A tyrosine near the start of the target's chain lies where a helix and a strand of the binder meet. The target is the biotin carboxyl carrier protein subunit of acetyl-CoA carboxylase from the Terrabacteria group, and its partner is a 92-residue minibinder.

Target sequence: MRRYTIEINGQPHVIDVTELTADTFQVTVGGQQVQVRLADHDDLAGAVIAPHIEPPLAPGRAAPGLSPVTVPASPPPAPAAPRGAGPRMTAPMPGVILAVTTRVGADVKRGEELLVLEAMKMKNSLQAPRDGRVAEICVAEKQQVKYGDPLIRFEEG

Starting binder: SGYKKIFRYVRKFFKKQRKKYKKDLSPKKMRLVLAAIHAILALELGDKFEDEDEDNIFMNLKKNEDGNLVFMMQIFDDDGNQLFFLPLKIPQ

The two are predicted to dock like this:
Amino acid sequence: MRRYTIEINGQPHVIDVTELTADTFQVTVGGQQVQVRLADHDDLAGAVIAPHIEPPLAPGRAAPGLSPVTVPASPPPAPAAPRGAGPRMTAPMPGVILAVTTRVGADVKRGEELLVLEAMKMKNSLQAPRDGRVAEICVAEKQQVKYGDPLIRFEEG
Amino acid sequence: SGYKKIFRYVRKFFKKQRKKYKKDLSPKKMRLVLAAIHAILALELGDKFEDEDEDNIFMNLKKNEDGNLVFMMQIFDDDGNQLFFLPLKIPQ
Repeated sequence: MRRYTIEINGQPHVIDVTELTADTFQVTVGGQQVQVRLADHDDLAGAVIAPHIEPPLAPGRAAPGLSPVTVPASPPPAPAAPRGAGPRMTAPMPGVILAVTTRVGADVKRGEELLVLEAMKMKNSLQAPRDGRVAEICVAEKQQVKYGDPLIRFEEG
Repeated sequence: SGYKKIFRYVRKFFKKQRKKYKKDLSPKKMRLVLAAIHAILALELGDKFEDEDEDNIFMNLKKNEDGNLVFMMQIFDDDGNQLFFLPLKIPQ
């Protein structure tokens, strides 16, 4: 059994993985148990034996565990409602802004580094999710941010 | 379904990364990590993102200052809004 601790969309989870056979695993996530099969035919076969999951429905129906992916937008009032309706980059995790590598008015391409966030004891390059133009930079270097804080707003486009 | 397609991208990513991180990512450890990710995607995403393009999925694997590998995956919609984020620390 191996145990992992992760944070999904700002919420911590504990994951336990037990190998049952060479290609099947029992995984516990937030009190839910699932069985997973890892097939070896991911690149060779047109007929893919895809990993499948059977949610065994952990008897402990406590919280169904992972539903907070769609955090019931306990309306994140914290980020000031974004003014320009355009799309925005938000902090994927808590951390400190180490660098702002773009400027207001810059044309950016998908995958272009816009910010560097220090988190998990490493520098995380935050990249433009799509082509666009920077309308606003909502943070500064050395600023601490939390999950969901606005970082950059793009022009609607 | 949707999460299964995303998991195929994750599996391809890890196969490419294994060459770079052979000492840190043994075949056994990789299977355990992939099983964890598969379960997470199934429970968190389900049938969401059925039509999600690989171009909307960003993945990275790098070693942090403590020597642990960290996997990060982000999924965006076509408008650039973040739909999902998974940071997974893989201990030595």

Nothing here is measured: structures and binding outcomes alike are computational predictions. The tyrosine is target Y4. Each variant makes one swap in the working design, meaning the best binder so far, and is compared with it.

Binder K4, in the first helix, has no consistent contact with the target. Is the K4E variant predicted to bind more strongly?

Prediction: No, it appears comparable, and K4 stays. The glutamate rests against target G46, and binder D78 gains a backbone hydrogen bond to target R130, but neither seems to add much.

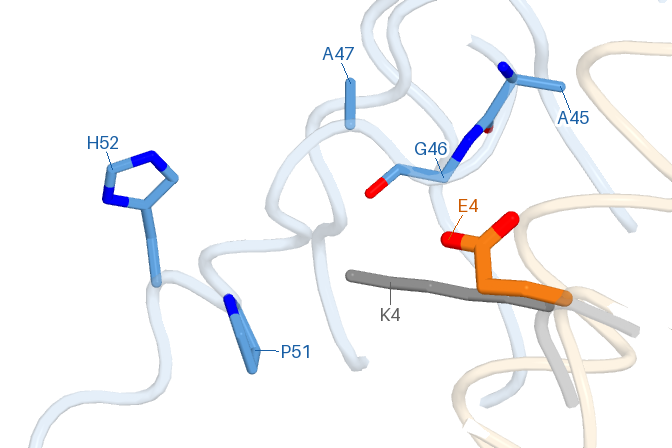
K4E near target A45, G46 and A47, with the old side chain grey, the new one orange and target residues blue. Only one of the repeated predictions is pictured each time, with dashes for its possible hydrogen bonds; some don't hold up in repeat predictions, and the text doesn't count them.

Binder L88, in the third strand, lies against target Y4 and I6. Does L88K favour or disfavour binding?

Prediction: It disfavours binding and is dropped. The lysine cannot be placed reliably, so its contacts are unknown. Burying a charge against these largely nonpolar side chains is probably costly.

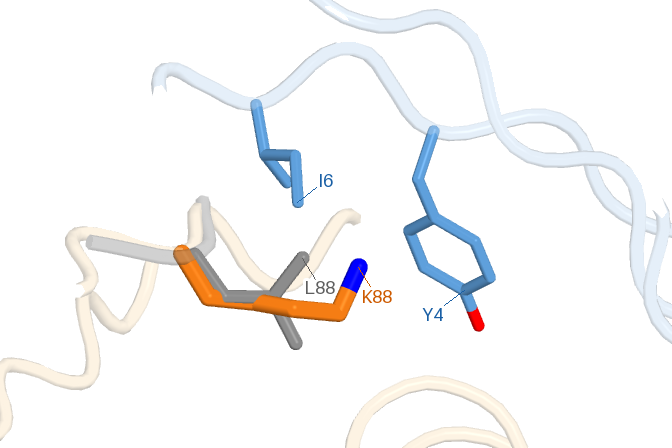
L88K with target Y4 and I6.

On the same strand, binder L86 only grazes target I6 and I8. Is L86F likely to harm binding?

Prediction: No, it is likely neutral, and L86 stays. The ring merely brushes target E7, so its extra bulk apparently finds little to cover.

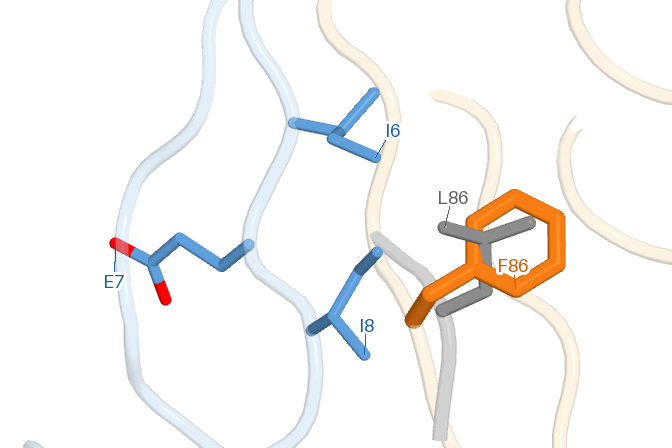
L86F beside target I6, E7 and I8.

Binder K4 still lacks a steady partner on the target. Is the K4Q variant predicted to bind more strongly?

Prediction: No, it appears comparable and is set aside. Glutamine makes only glancing contact with target A45. Positive, negative and neutral side chains fare alike, suggesting a peripheral position.

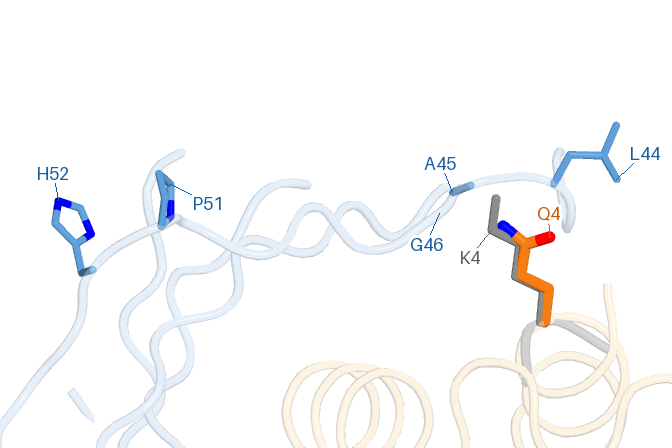
K4Q near target L44, A45 and G46.

Binder E65, in a loop, leans on target K121, shares a backbone hydrogen bond with it, and sits near the like-charged target E118. Does E65A favour or disfavour binding?

Prediction: It does neither, and E65 stays. Alanine keeps both interactions with target K121 and removes the close pairing of negative charges, which presumably costs little to begin with.

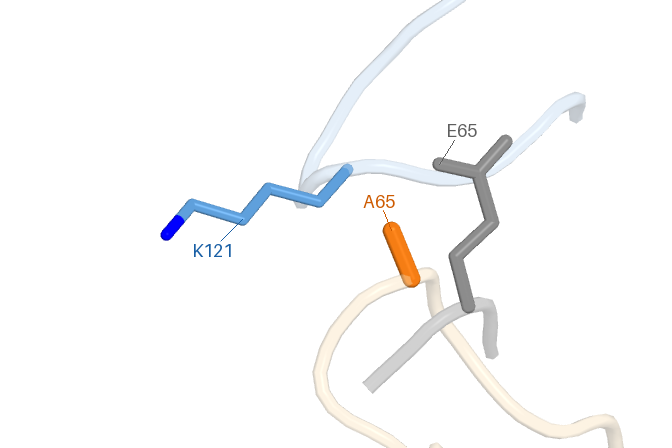
E65A with target K121.

Binder R31, in the second helix, forms a salt bridge with target E19 and lies against target F25. Is R31D likely to harm binding?

Prediction: Yes, it is likely harmful, so R31 remains. The new arrangement is uncertain. A short, negative aspartate would plausibly lose the attraction to target E19 and offer less surface to the aromatic ring.

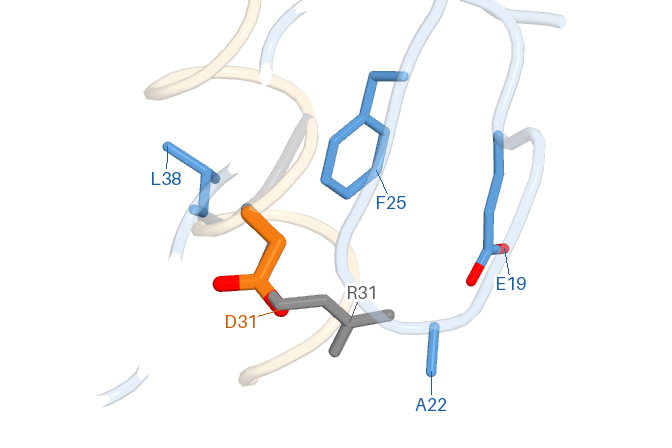
R31D with target E19, A22 and F25.

Back in the loop, binder E65 holds target K121 and lies close to target E118. Is the E65D variant predicted to bind more strongly?

Prediction: No, it appears comparable and is not kept. The shorter acid no longer approaches target E118, while the packing and hydrogen bond with K121 persist. Together with the alanine result, this suggests that the backbone does the work here.

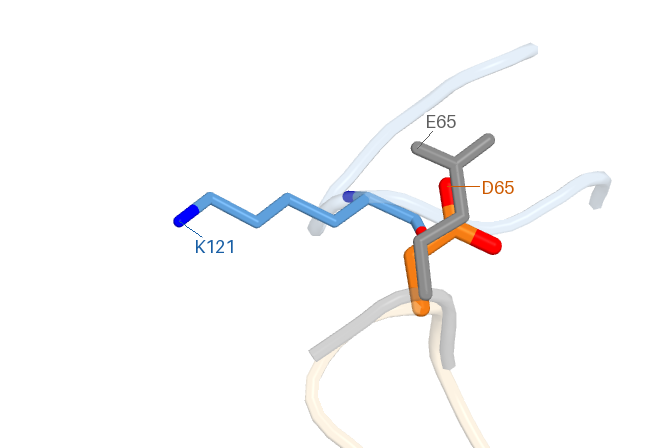
E65D with target K121.

Binder R8, in the first helix, only brushes target D42. Does R8F favour or disfavour binding?

Prediction: It does neither, and R8 stays. Phenylalanine touches target D42 just as lightly, and a backbone hydrogen bond to target R130 passes from binder D79 to D78. The arginine seems too loosely engaged for its charge to matter.

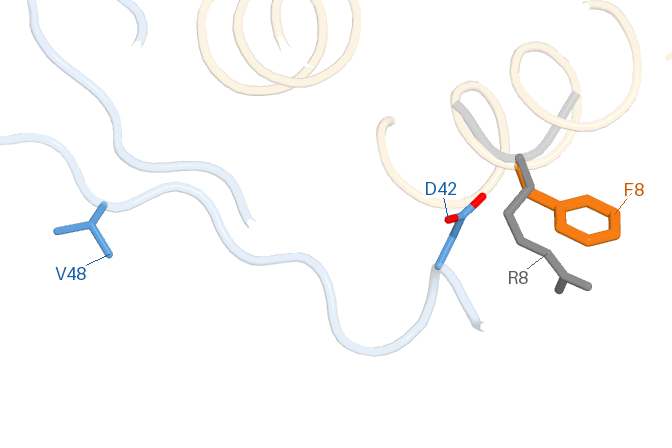
R8F near target D42 and V48.

Binder L88 still sits against target Y4 and I6. Is L88I likely to harm binding?

Prediction: No, it is likely beneficial, and I88 enters the working design. Isoleucine contacts the same residues, while binder P91 gains packing against target R2. The hydrogen bond to target R130 again shifts to binder D78, as in the neutral R8F variant. The contacts leave the cause open, but isoleucine branches next to the backbone, which suits strands, and its shape may fit this patch better.

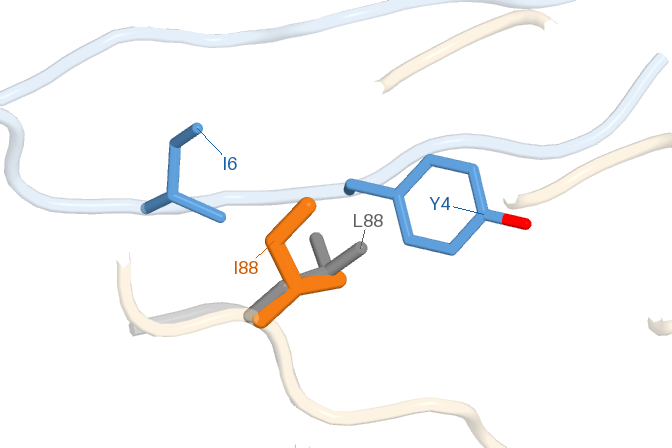
L88I with target Y4 and I6.

Binder R11, in the first helix, hydrogen-bonds to the backbone of target A39. Is the R11Q variant predicted to bind more strongly?

Prediction: No, it appears comparable, so R11 remains. Glutamine only skims target A39 and D43. Binder F85 gains a backbone hydrogen bond with target N9, while binder M72 leaves target M122 and binder P91 loses a hydrogen bond to target R2. These changes may be minor, or may cancel.

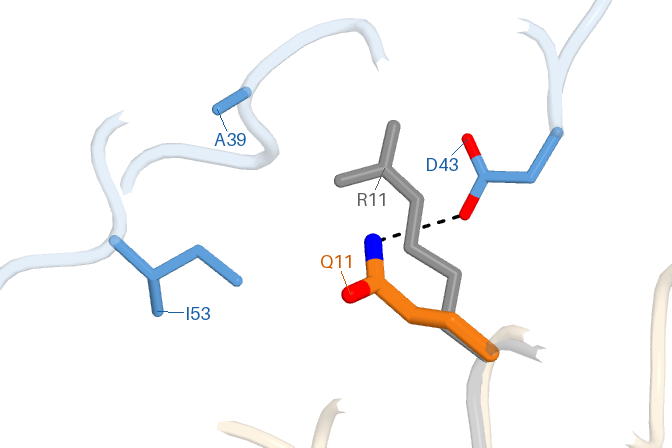
R11Q near target A39, D43 and I53, with the old binder overlaid on the new pose.

Binder I88 now spans target Y4 and I6. Does I88V favour or disfavour binding?

Prediction: It disfavours binding, and I88 stays. Valine keeps target I6 but loses Y4. Binder P91 also stops packing against target R2, and the like-charged binder K29 comes close to that arginine. Valine shares isoleucine's branching but has one carbon fewer, so nonpolar reach probably matters as well as strand preference.

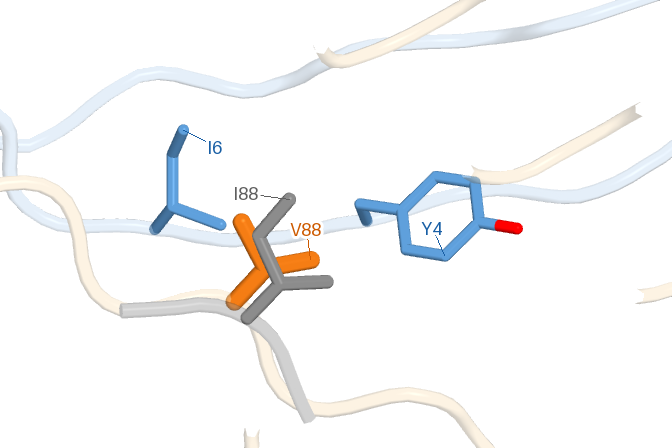
I88V with target Y4 and I6.

Binder K29, in the second helix, makes faint contact with target R2. Is K29E likely to harm binding?

Prediction: No, it is likely beneficial, and E29 joins I88 in the working design. Glutamate nestles against target R2 and Y4, forming a salt bridge with the first and a hydrogen bond with the second. Binder L32 gains contact with both, although some contacts with target I8 and N9 are lost. Turning a like charge into a complementary one is the probable source of the gain.

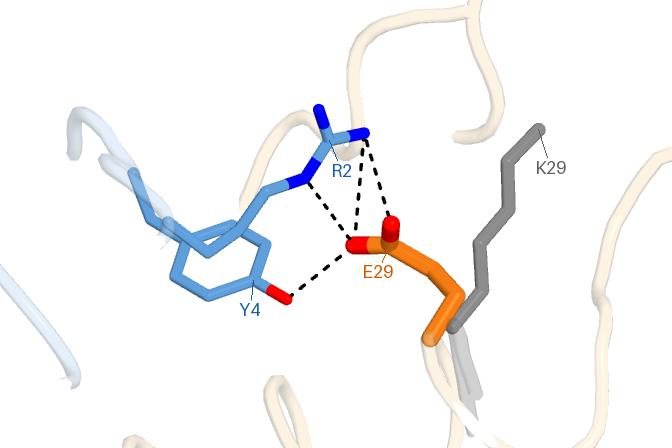
K29E with target R2 and Y4.

Further along that helix, binder A39 tucks against target V27 and V34. Is the A39W variant predicted to bind more strongly?

Prediction: No, it appears to bind far more weakly and is dropped. Tryptophan touches both valines and also target V29, and other binder residues gain contacts with target I6 and I8. However, binder L32 loses target R2 and Y4, and binder R11 loses its hydrogen bond to the target backbone. The large ring probably wedges a closely fitted helix out of position, which added contacts do not repay.

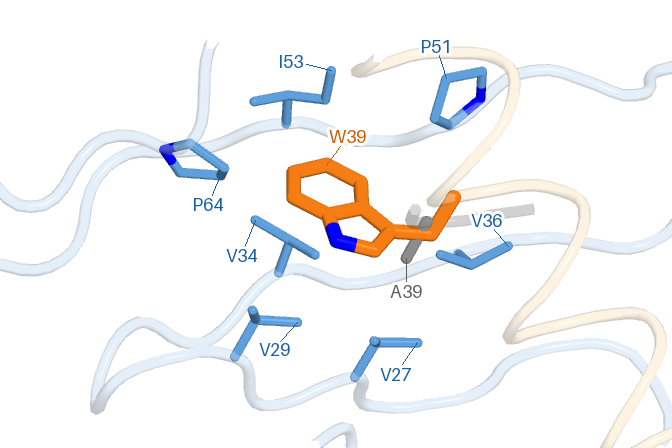
A39W among target V27, V29, V34 and V36.

Binder P87, in the third strand, rests on target M120. Does P87L favour or disfavour binding?

Prediction: It favours binding, and L87 enters the working design. Leucine retains target M120 and adds a backbone-to-backbone hydrogen bond with target E7. The second helix gains contacts with target I6 and I8 while giving up some with R2 and Y4. Proline has no backbone amide hydrogen to donate, so replacing it probably lets the binder and target strands pair more fully.

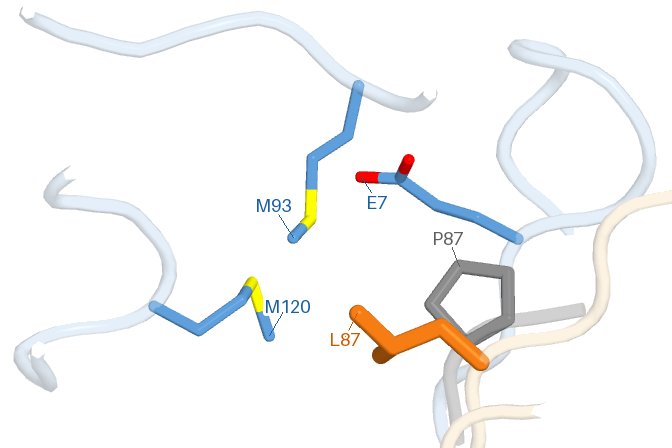
P87L with target E7, M93 and M120.

Binder H38, in the second helix, lies against target V36. Is H38L likely to harm binding?

Prediction: No, it is likely neutral, and H38 stays. Leucine keeps target V36 and reaches G46. Elsewhere, the binder gains contacts with target Y4 and R130 and loses packing against R110 and G111. Either side chain seems adequate to cover the valine.

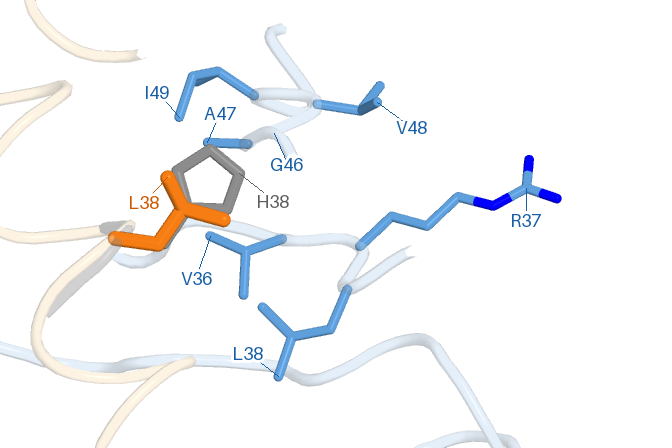
H38L near target V36, R37 and G46.

The best design overall carries K29E, P87L and L88I. It is predicted to be a far better binder than the start, and its interface is modelled with confidence.

Final binder: SGYKKIFRYVRKFFKKQRKKYKKDLSPKEMRLVLAAIHAILALELGDKFEDEDEDNIFMNLKKNEDGNLVFMMQIFDDDGNQLFFLLIKIPQ

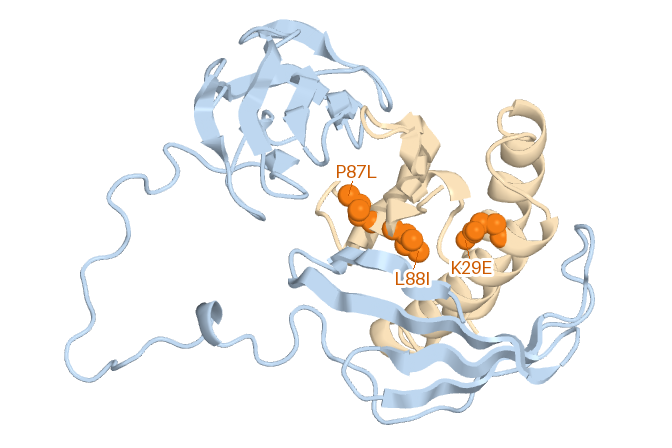
The whole final complex, with the target pale blue, the binder pale orange and the side chains changed by K29E, P87L and L88I as orange spheres.

For this target, the predictions favour a binder strand that pairs backbone to backbone with target T5, E7 and N9. Binder position 87 does better with leucine, which can donate a backbone hydrogen bond, than with proline. Position 88 calls for a nonpolar side chain that reaches both target Y4 and I6, with isoleucine the best of those tried.

Along the binder's second helix, they favour complementary charges: glutamate at 29 for target R2 and Y4, and arginine at 31 for target E19 and F25. A small side chain at binder position 39 suits the target's valines. Binder L32, I40, F58, M72 and F85 supply further nonpolar packing in the model, though no variant tests them.

The predictions argue against lysine or the shorter valine at binder position 88, aspartate at 31, and especially tryptophan's bulk at 39. They are indifferent to the swaps tried at binder positions 4, 8, 11, 38, 65 and 86.